Engineer: The target is an aspartate/glutamate racemase family protein from Enterobacteriaceae, possibly just one domain: MKKLGLIGGTGPESTLLYYRKFVYEANKRIGDTFFPSLTIESINVYDVLAMCGREDYEALTKYLAKAVGNLVAAGAEVVALTGNTPHIVFNELQSCTTVPLTCSPLISTPRC

The starting antibody Fv is: VH: QVKLQQSGAEFVKAGASVKLSCKTSGYDADDIFLHWVKQSPGQGLEWIGEIYRDSGYTNYNQKFKGKATLTVDKSSSTAYMHLNSLTSEDSAVYYCTSLFFVRHSWGQGTTVTVSS VL: DIELTQSPLSLPVSLGDQASISCTSSQSLLSSNGDNYLHWYLQKPGQSPKLLIYTASNRYSGVPDRFSGSGSGTDFTLKISRVEAADLGIYFCSQGLGGQLTFGGGTKLEIK

The two are predicted to dock like this:
Amino acid sequence: MKKLGLIGGTGPESTLLYYRKFVYEANKRIGDTFFPSLTIESINVYDVLAMCGREDYEALTKYLAKAVGNLVAAGAEVVALTGNTPHIVFNELQSCTTVPLTCSPLISTPRC
Amino acid sequence: QVKLQQSGAEFVKAGASVKLSCKTSGYDADDIFLHWVKQSPGQGLEWIGEIYRDSGYTNYNQKFKGKATLTVDKSSSTAYMHLNSLTSEDSAVYYCTSLFFVRHSWGQGTTVTVSS
Amino acid sequence: DIELTQSPLSLPVSLGDQASISCTSSQSLLSSNGDNYLHWYLQKPGQSPKLLIYTASNRYSGVPDRFSGSGSGTDFTLKISRVEAADLGIYFCSQGLGGQLTFGGGTKLEIK
Repeated sequence: MKKLGLIGGTGPESTLLYYRKFVYEANKRIGDTFFPSLTIESINVYDVLAMCGREDYEALTKYLAKAVGNLVAAGAEVVALTGNTPHIVFNELQSCTTVPLTCSPLISTPRC
Repeated sequence: QVKLQQSGAEFVKAGASVKLSCKTSGYDADDIFLHWVKQSPGQGLEWIGEIYRDSGYTNYNQKFKGKATLTVDKSSSTAYMHLNSLTSEDSAVYYCTSLFFVRHSWGQGTTVTVSS
Repeated sequence: DIELTQSPLSLPVSLGDQASISCTSSQSLLSSNGDNYLHWYLQKPGQSPKLLIYTASNRYSGVPDRFSGSGSGTDFTLKISRVEAADLGIYFCSQGLGGQLTFGGGTKLEIK
């Protein structure tokens, strides 16, 4: 199983829900004594909202690329974004690196 | 805006090593994934690998593992590629690139010529 | 590795002609978010590659609307509606899914 990195804090409650769902779904599917490995880079959602508010999507992409870089440095092999707002730059972020990105299942947009 | 400035042409003997540089300048240079690409005469483009400049994270094309080593010097905003054990097959133009869609940029290329 | 095959290798044209270039992938480039991660570049003589189209169909900033990209899954097409002298050079497709970046072999657009 690839190690998951999670970009969280966008907001904190949705991150807790993702963590709970991920861990217990993996436990349910794989075995009663299995909890998956993961690392979480918790970012400040208010920084994300400020970048979106001024339509600075290059800054947002670089901000999230830093979070991706930290997660892979901690051993993540796949990175999931949480929160609707970071997904605005999903294609840009995925296209600038070969690190596999995925959507959080808690995202309300139909594309994820 | 983002400018990728590569080092000058290299003329080297087979069996030697070379260290190419790519300096990033301007706008937010330190927070990007930087890619290296080889273009041989009459061949297409081959991806060598990527480096995230802040953390030093690297991922390599399997073909170039053991041939190429990517490093970064954060204090100078310069990324490096070391190519070892050069042969005539390593003669090519080598590019660095950022692959951002908003500010997509490629360096000007560095020609490496390997003589027997 | 995901292999990209371009066709034709050489495309002789007269100025003002329509041109069409094919890129076929050995694996689907449709990502989990519903977008196709195939990109098109032009390399003019003596220059570095330049991005034309990203995610199959989106024109990069400053690219004229005579360039259009289409396709999904494994089969993609770049079209130029009226070829100009500035369009001559080598066209490459690329992708970055699966942990490796790969390029097509190139299509040389040249005068008859």

Where does it sit?

Analyst: On target helices around residues 58–73 and 87–96, and the loop from Thr97 to Val99. Numbering is sequential along each chain, and residues not marked heavy or light are the target's. All structures and binding changes here come from a computational model, not from measurement.

Engineer: True or false: heavy Val102Thr with light Gly34Arg is predicted to outperform the starting baseline.

Analyst: False, they roughly tie, so the baseline stays. Heavy Val102 packs against Glu58 and hydrogen-bonds to Glu92 through its backbone, whereas threonine only grazes Glu92. The arginine finds no steady partner. A new backbone bond from light Gly99 to Thr98 may compensate.

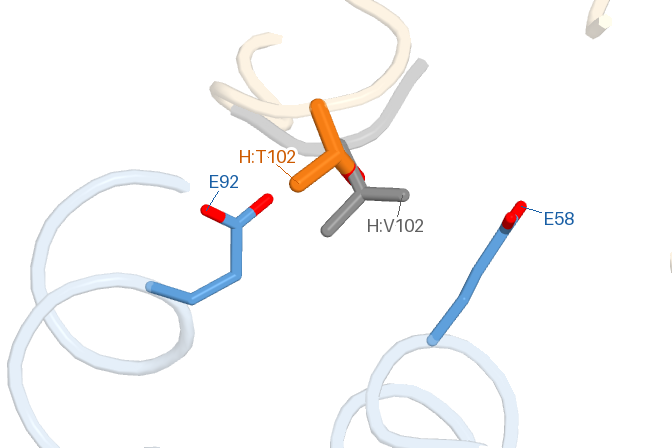
Heavy Val102Thr beside Glu58 and Glu92, with the old side chain gray, the new one orange and target residues blue. Each close-up shows one of several predicted models, with close polar atoms joined by dashes; the discussion ignores those that don't recur across predictions.

Engineer: Would heavy Asp54Glu, Tyr57Ile and Phe101Pro with light Asp35Glu outcompete the baseline?

Analyst: No, they are predicted to lose badly, with no reliable pose. The aspartates form salt bridges, heavy Asp54 with Lys66 and light Asp35 with Arg111, while heavy Tyr57 covers Val72 and Val99. Proline cannot donate a backbone hydrogen bond, which may cost heavy 101 its link to Glu92, but no substitution is isolated.

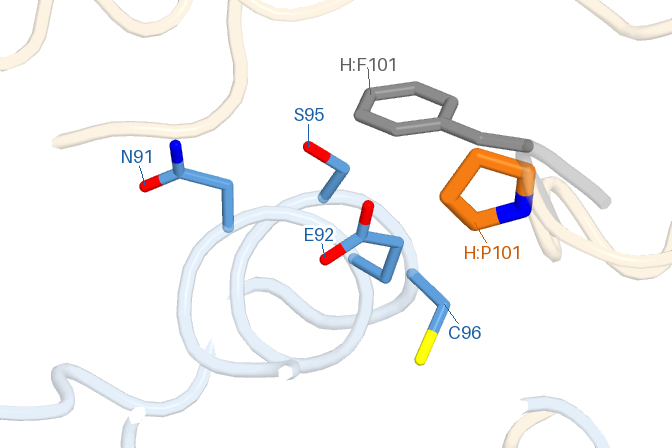
Heavy Phe101Pro with Asn91, Glu92, Ser95 and Cys96.

Engineer: Classify the effect of heavy Asp28Glu, Glu50Ser and Phe101Tyr with light Gly96Thr.

Analyst: Predicted binding is greatly decreased, and placement is uncertain. Heavy Glu50 hydrogen-bonds to Thr97 and Thr98, which serine is probably too short to reach. Heavy Phe101, lying against Glu92 and Ser95, also changes, as do two marginal contacts, so the cause stays open.

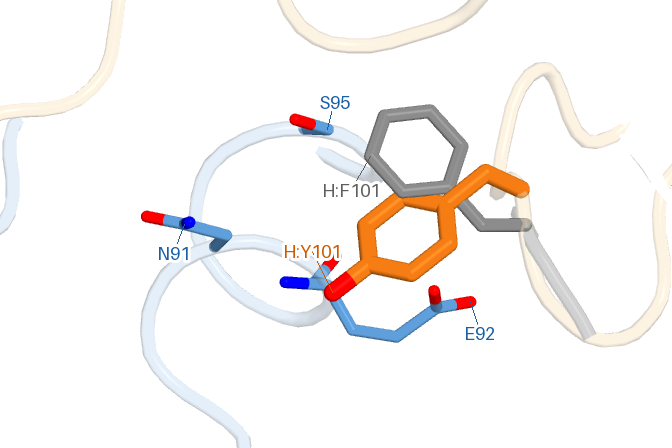
Heavy Phe101Tyr, overlaid on the earlier pose, with Asn91, Glu92 and Ser95.

Engineer: With heavy Tyr52Phe, Phe100Pro, Phe101Pro and Val102Ile, would the antibody lose grip?

Analyst: Yes, its modelled grip loosens sharply, leaving no dependable pose. Heavy Tyr52 gives up the hydroxyl that bonds to Lys66's backbone. Consecutive prolines may also distort heavy CDR3, which normally rests on Thr61 and Lys62 and offers its backbone to Glu92.

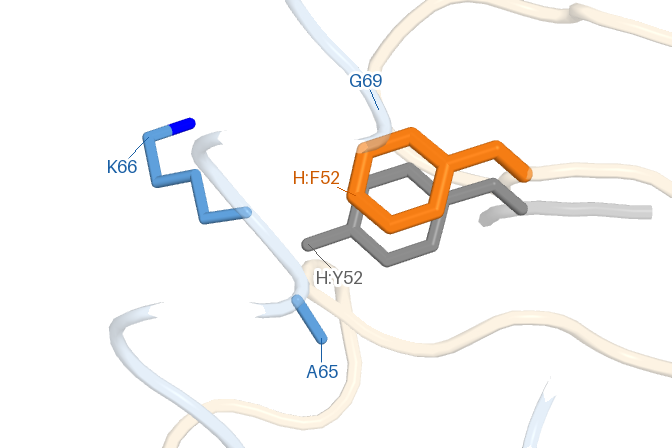
Heavy Tyr52Phe with Ala65, Lys66 and Gly69.

Engineer: Are heavy Leu99Tyr and Phe101Ile with light Ser32Tyr and His39Thr a gain or a loss?

Analyst: A large predicted loss, without a trustworthy pose. Apart from heavy Phe101, these residues only skim the target, near Ser95, Cys96 and Thr102. The bulky tyrosines might crowd the interface, but the contacts don't settle it.

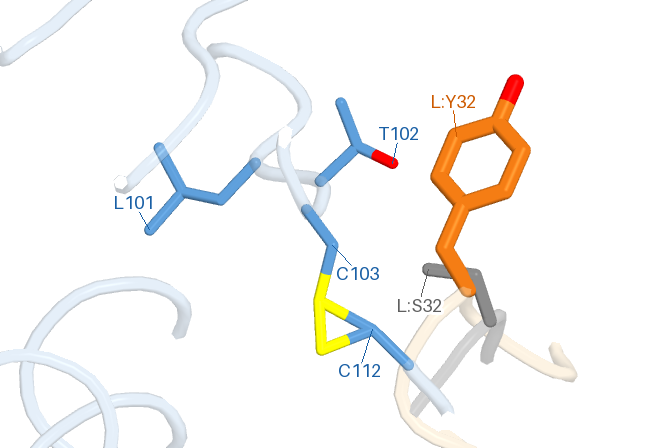
Light Ser32Tyr with the target's Leu101, Thr102, Cys103 and Cys112.

Engineer: True or false: heavy Ser55Gln with light Leu101Asp would outperform the baseline.

Analyst: False, they are predicted to underperform severely, and the pose is unresolved. Heavy Ser55 brushes Gly69 and Ala73, and light Leu101 brushes Thr98. Such faint contacts explain little, though a charge replacing leucine could disturb packing between the antibody's chains.

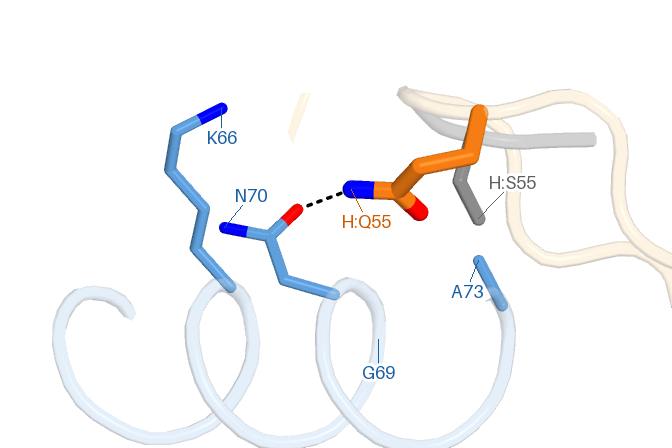
Heavy Ser55Gln with Lys66, Gly69, Asn70 and Ala73.

Engineer: Would heavy Phe33Gly with light Asp35Pro outcompete the baseline?

Analyst: No, the prediction is a heavy defeat with no convincing pose. Glycine removes the ring covering Val68, Cys96, Thr97 and Val99. Proline removes the carboxylate engaging Asn91 and Arg111 and may bend light CDR1. Either could be responsible.

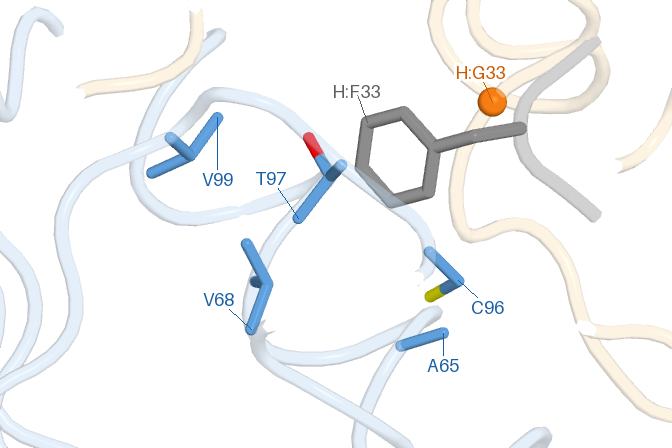
Heavy Phe33Gly, overlaid on the earlier pose, with Val68, Cys96, Thr97 and Val99.

Engineer: Classify heavy Asn59Ser, Leu99Ile and Arg103Tyr with light Thr55Pro.

Analyst: Computed binding is greatly decreased, and no pose stands out. Tyrosine cannot reproduce heavy Arg103's salt bridge with Glu58. Heavy Asn59's hydrogen bond to Thr98 and light Thr55's packing on Asn91 are also at risk, so the damage may be shared.

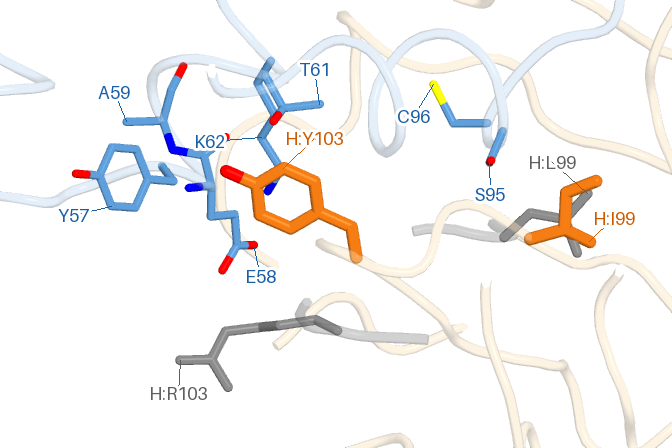
Heavy Arg103Tyr and Leu99Ile, overlaid on the earlier pose, with Glu58, Lys62, Ser95 and Cys96.

Engineer: Would heavy Tyr52Phe with heavy Val102Arg lose grip?

Analyst: No, the predicted grip tightens, and this becomes the baseline. Phenylalanine loses the bond to Lys66's backbone but still packs against Ala65, Lys66 and Gly69. Arginine keeps valine's contacts, reaches the target's Tyr57 and adds a salt bridge with Glu92, while heavy Leu99 settles against Cys96. Positive charge plausibly suits this acidic patch, though the pair shares the credit.

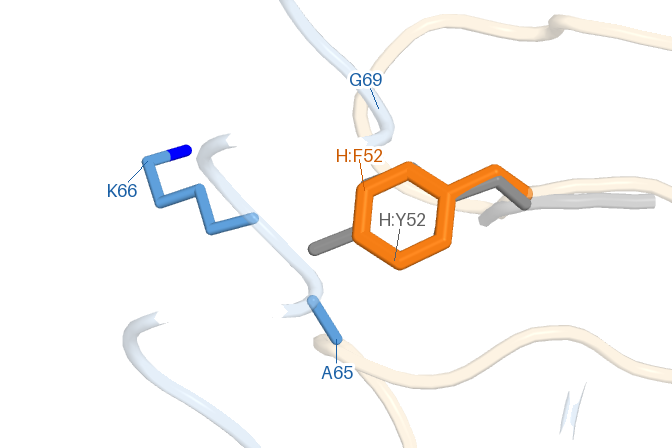
Heavy Tyr52Phe with Ala65, Lys66 and Gly69.

Engineer: Gain or loss for heavy Asp31Tyr, Arg53Met and Phe101Ile with light Gln100Ser?

Analyst: A predicted gain, and all are carried forward. Heavy Tyr31 lies against Lys62 and Lys66, where aspartate made only glancing contact; a ring may suit lysine's long hydrocarbon stem. Heavy Ile101 preserves phenylalanine's contacts, so it is tolerated here despite the earlier losing combination. The other two contribute little directly. Light Asp35 gains a bond to His87, while some packing on Asn91 and Lys62 lapses.

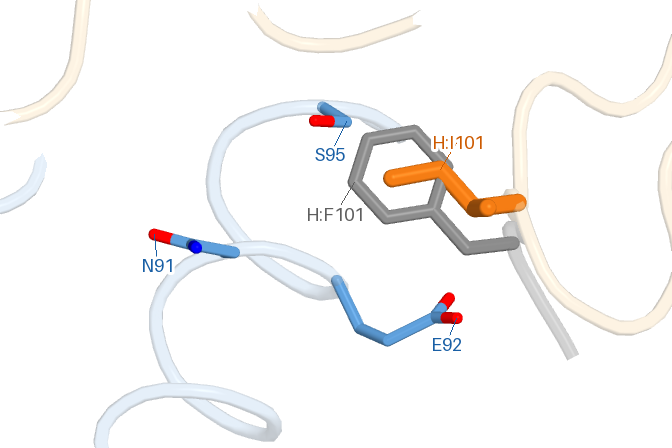
Heavy Phe101Ile with Asn91, Glu92 and Ser95.

Engineer: True or false: heavy Ser55Asn would outperform the baseline.

Analyst: True in the prediction, making it the new baseline. Serine hardly meets the helix, but asparagine hydrogen-bonds to Gly69's backbone. Glycine leaves that backbone accessible, and the amide seems to have the right reach. This time the improvement belongs to one substitution.

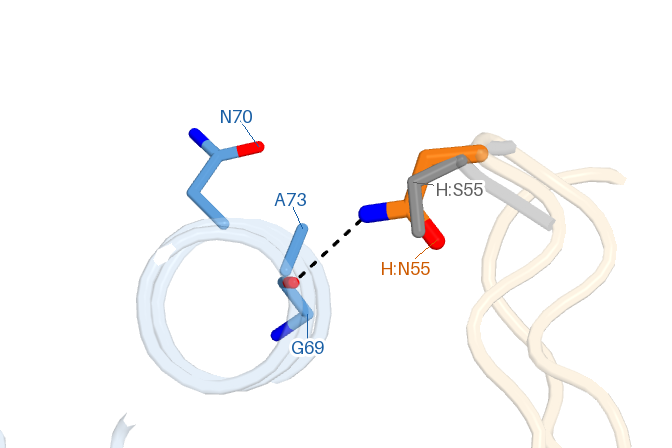
Heavy Ser55Asn with Gly69, Asn70 and Ala73.

Engineer: Would heavy Tyr57Phe with light Tyr37Gly, Leu97Thr and Leu101Ile outcompete it?

Analyst: No, they are expected to lose by a wide margin. Light 37 loses its hold on Asn91 and Gln94, light 97 leaves Gln94, and heavy 57 keeps Val72 but drops Val99. Heavy CDR3's backbone bonds to Glu92 also disappear. New contacts, including light Ile101 on Thr98, apparently cannot compensate.

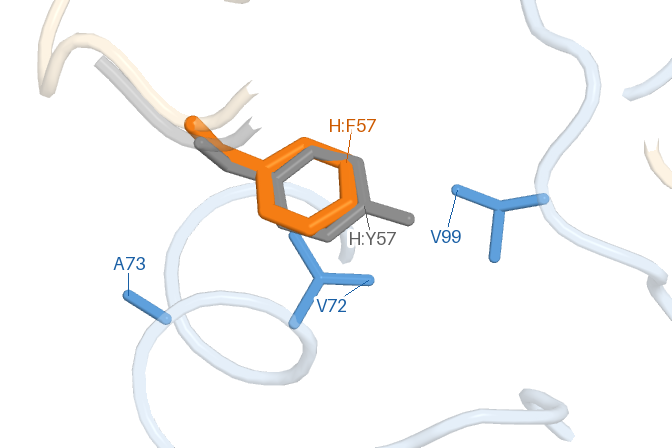
Heavy Tyr57Phe with Val72, Ala73 and Val99.

Engineer: Classify heavy Tyr27Trp.

Analyst: Predicted binding is essentially unchanged, so tyrosine stays. It grazes Glu58, whereas tryptophan packs against Lys62. That lysine already has partners, so another ring may add little.

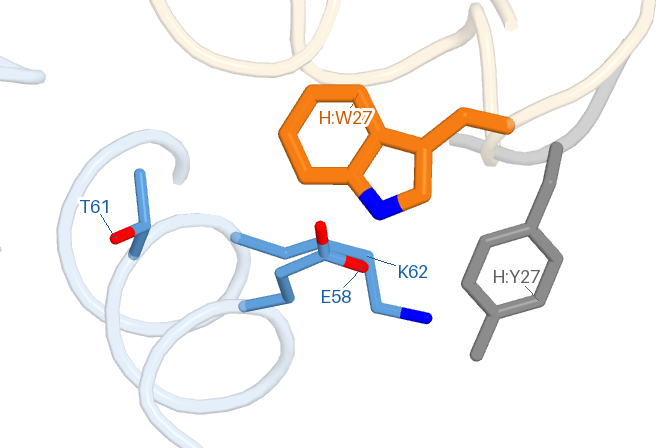
Heavy Tyr27Trp with Glu58, Thr61 and Lys62.

Engineer: Would heavy Asn55Leu lose grip?

Analyst: Yes, the modelled grip loosens. Leucine packs against Asn70 and Ala73, but its side chain cannot bond to Gly69's backbone, and heavy Tyr57 shifts from Val99 toward Ala73. At similar size, the polar amide appears more useful than hydrophobic contact.

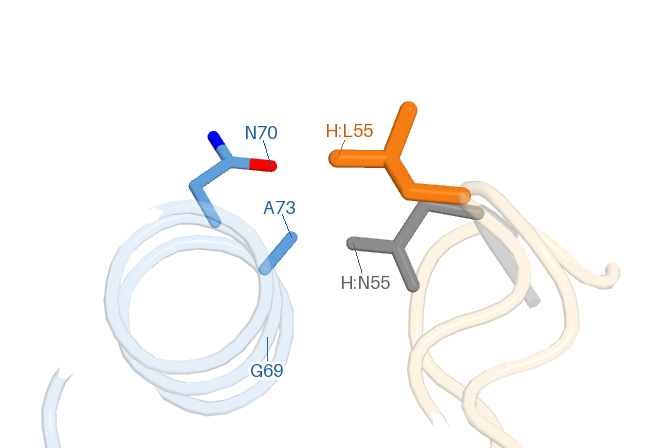
Heavy Asn55Leu with Gly69, Asn70 and Ala73.

Engineer: Gain or loss for heavy Phe52Gly and Arg103Ser with light Ser32Gln and Leu101Tyr?

Analyst: A large predicted loss. Glycine abandons Lys66 and Gly69, and serine reduces the Glu58 salt bridge to a hydrogen bond. Heavy Asp28, Asn55 and Ile101 lose their bonds to Lys62, Gly69 and Glu92, respectively. Light Gln32 now bonds to Thr102 and light Tyr101 packs against Thr98, seemingly too little in return.

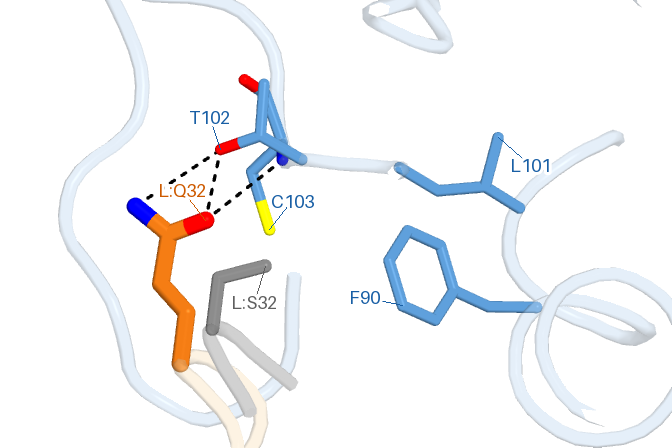
Light Ser32Gln with the target's Phe90, Leu101, Thr102 and Cys103.

Engineer: True or false: light Asp35Leu would outperform the baseline.

Analyst: False, the prediction is roughly a tie, and aspartate stays. Leucine trades hydrogen bonds to His87 and Asn91 for packing on Asn91. The charge therefore looks dispensable in this baseline.

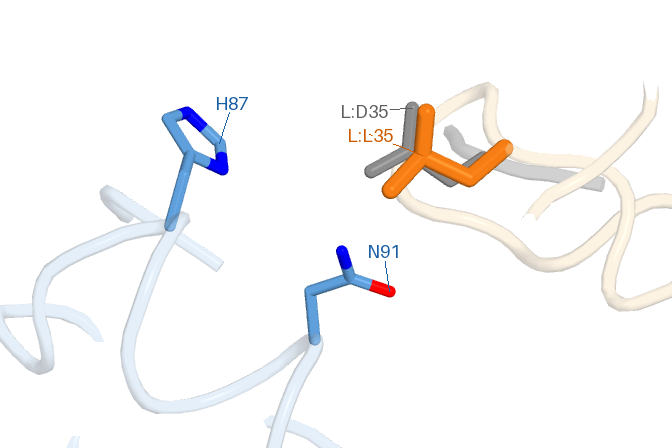
Light Asp35Leu with His87 and Asn91.

Engineer: Would heavy Ile101Leu with light Ser32Val outcompete the baseline?

Analyst: Plausibly not; they are predicted to be evenly matched, so neither is kept. Leucine retains the Glu92 backbone bond and the packing on Glu92 and Ser95, adding Asn91. Light 32 remains marginal, and heavy Arg102 picks up Ile88. The two aliphatic shapes seem about equally suitable at heavy 101.

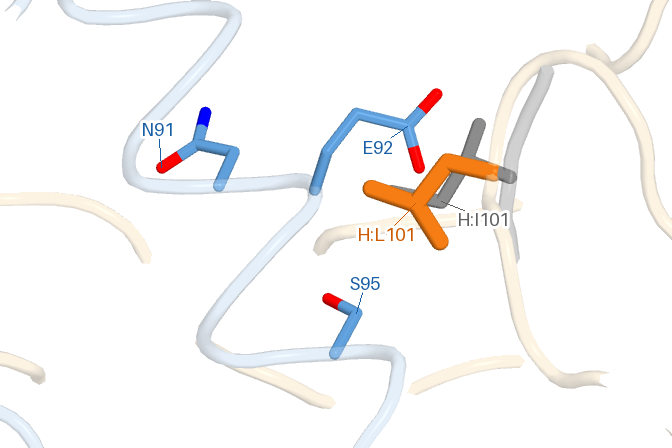
Heavy Ile101Leu with Asn91, Glu92 and Ser95.

Engineer: Classify heavy Phe33Leu with light Gly96Trp.

Analyst: Predicted binding is greatly decreased. Leucine keeps Cys96 and Thr97 but misses Val68 and Val99. Tryptophan reaches Ser95, yet heavy His35 loses its bond to Cys96, heavy Glu50 its bond to Thr97, and heavy Trp47 its packing on Thr98. Lost coverage, new crowding or both may unseat this region.

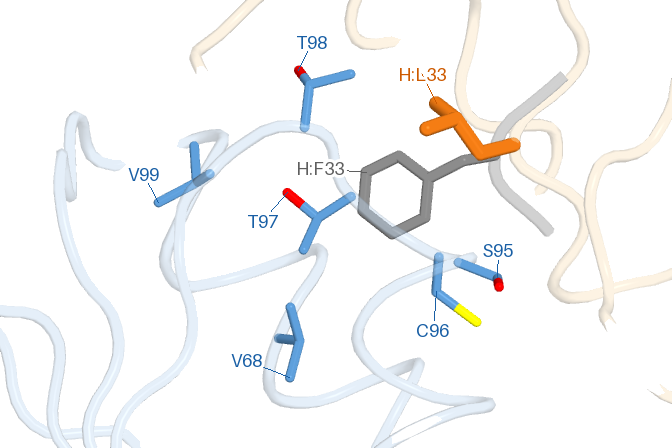
Heavy Phe33Leu with Val68, Cys96, Thr97 and Val99.

Engineer: Which design comes out best overall?

Analyst: The one carrying heavy Asp31Tyr, Tyr52Phe, Arg53Met, Ser55Asn, Phe101Ile and Val102Arg with light Gln100Ser. It is predicted to bind far better than the start, with a confidently modelled interface: VH: QVKLQQSGAEFVKAGASVKLSCKTSGYDADYIFLHWVKQSPGQGLEWIGEIFMDNGYTNYNQKFKGKATLTVDKSSSTAYMHLNSLTSEDSAVYYCTSLFIRRHSWGQGTTVTVSS VL: DIELTQSPLSLPVSLGDQASISCTSSQSLLSSNGDNYLHWYLQKPGQSPKLLIYTASNRYSGVPDRFSGSGSGTDFTLKISRVEAADLGIYFCSQGLGGSLTFGGGTKLEIK

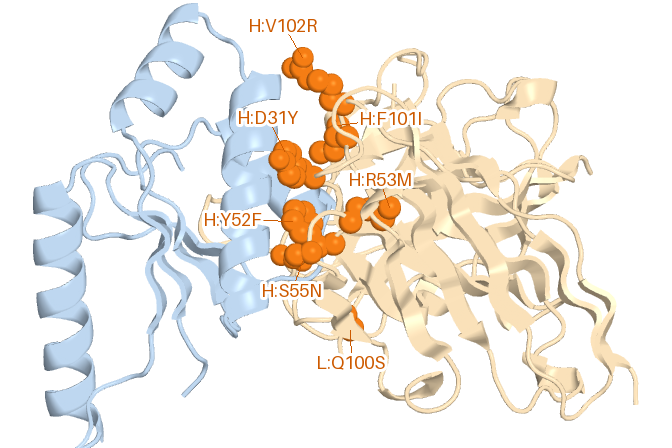
The final complex, with the target pale blue, the binder pale orange and side chains that differ from the start as orange spheres.

Engineer: What does this target want from a binder?

Analyst: The predictions favor aromatic cover: heavy Phe33 and Tyr57 over the patch of Val68, Val72 and Val99, and heavy Tyr31 and Phe52 along Lys62, Lys66 and Gly69. They favor an amide at heavy 55 for Gly69's backbone, the best-isolated preference, and retain heavy His35, Glu50 and Asn59 as polar partners for Cys96 through Thr98.

Charges are complementary, with heavy Asp28 and Asp54 facing the lysines and heavy Arg102 and Arg103 facing Glu58 and Glu92, although only heavy Arg103 of that pair shows a salt bridge in the final model. Heavy 101 suits a hydrophobic residue whose backbone can bond to Glu92. Light Tyr37 and Leu97 hold the area around Asn91 and Gln94, while light 35 accepts aspartate or leucine.

The predictions disfavor leucine at heavy 55. With less certainty, because these changes come in groups, they also disfavor prolines in the contact loops, shrinking the central aromatics, removing heavy Arg103's charge and enlarging light Gly96.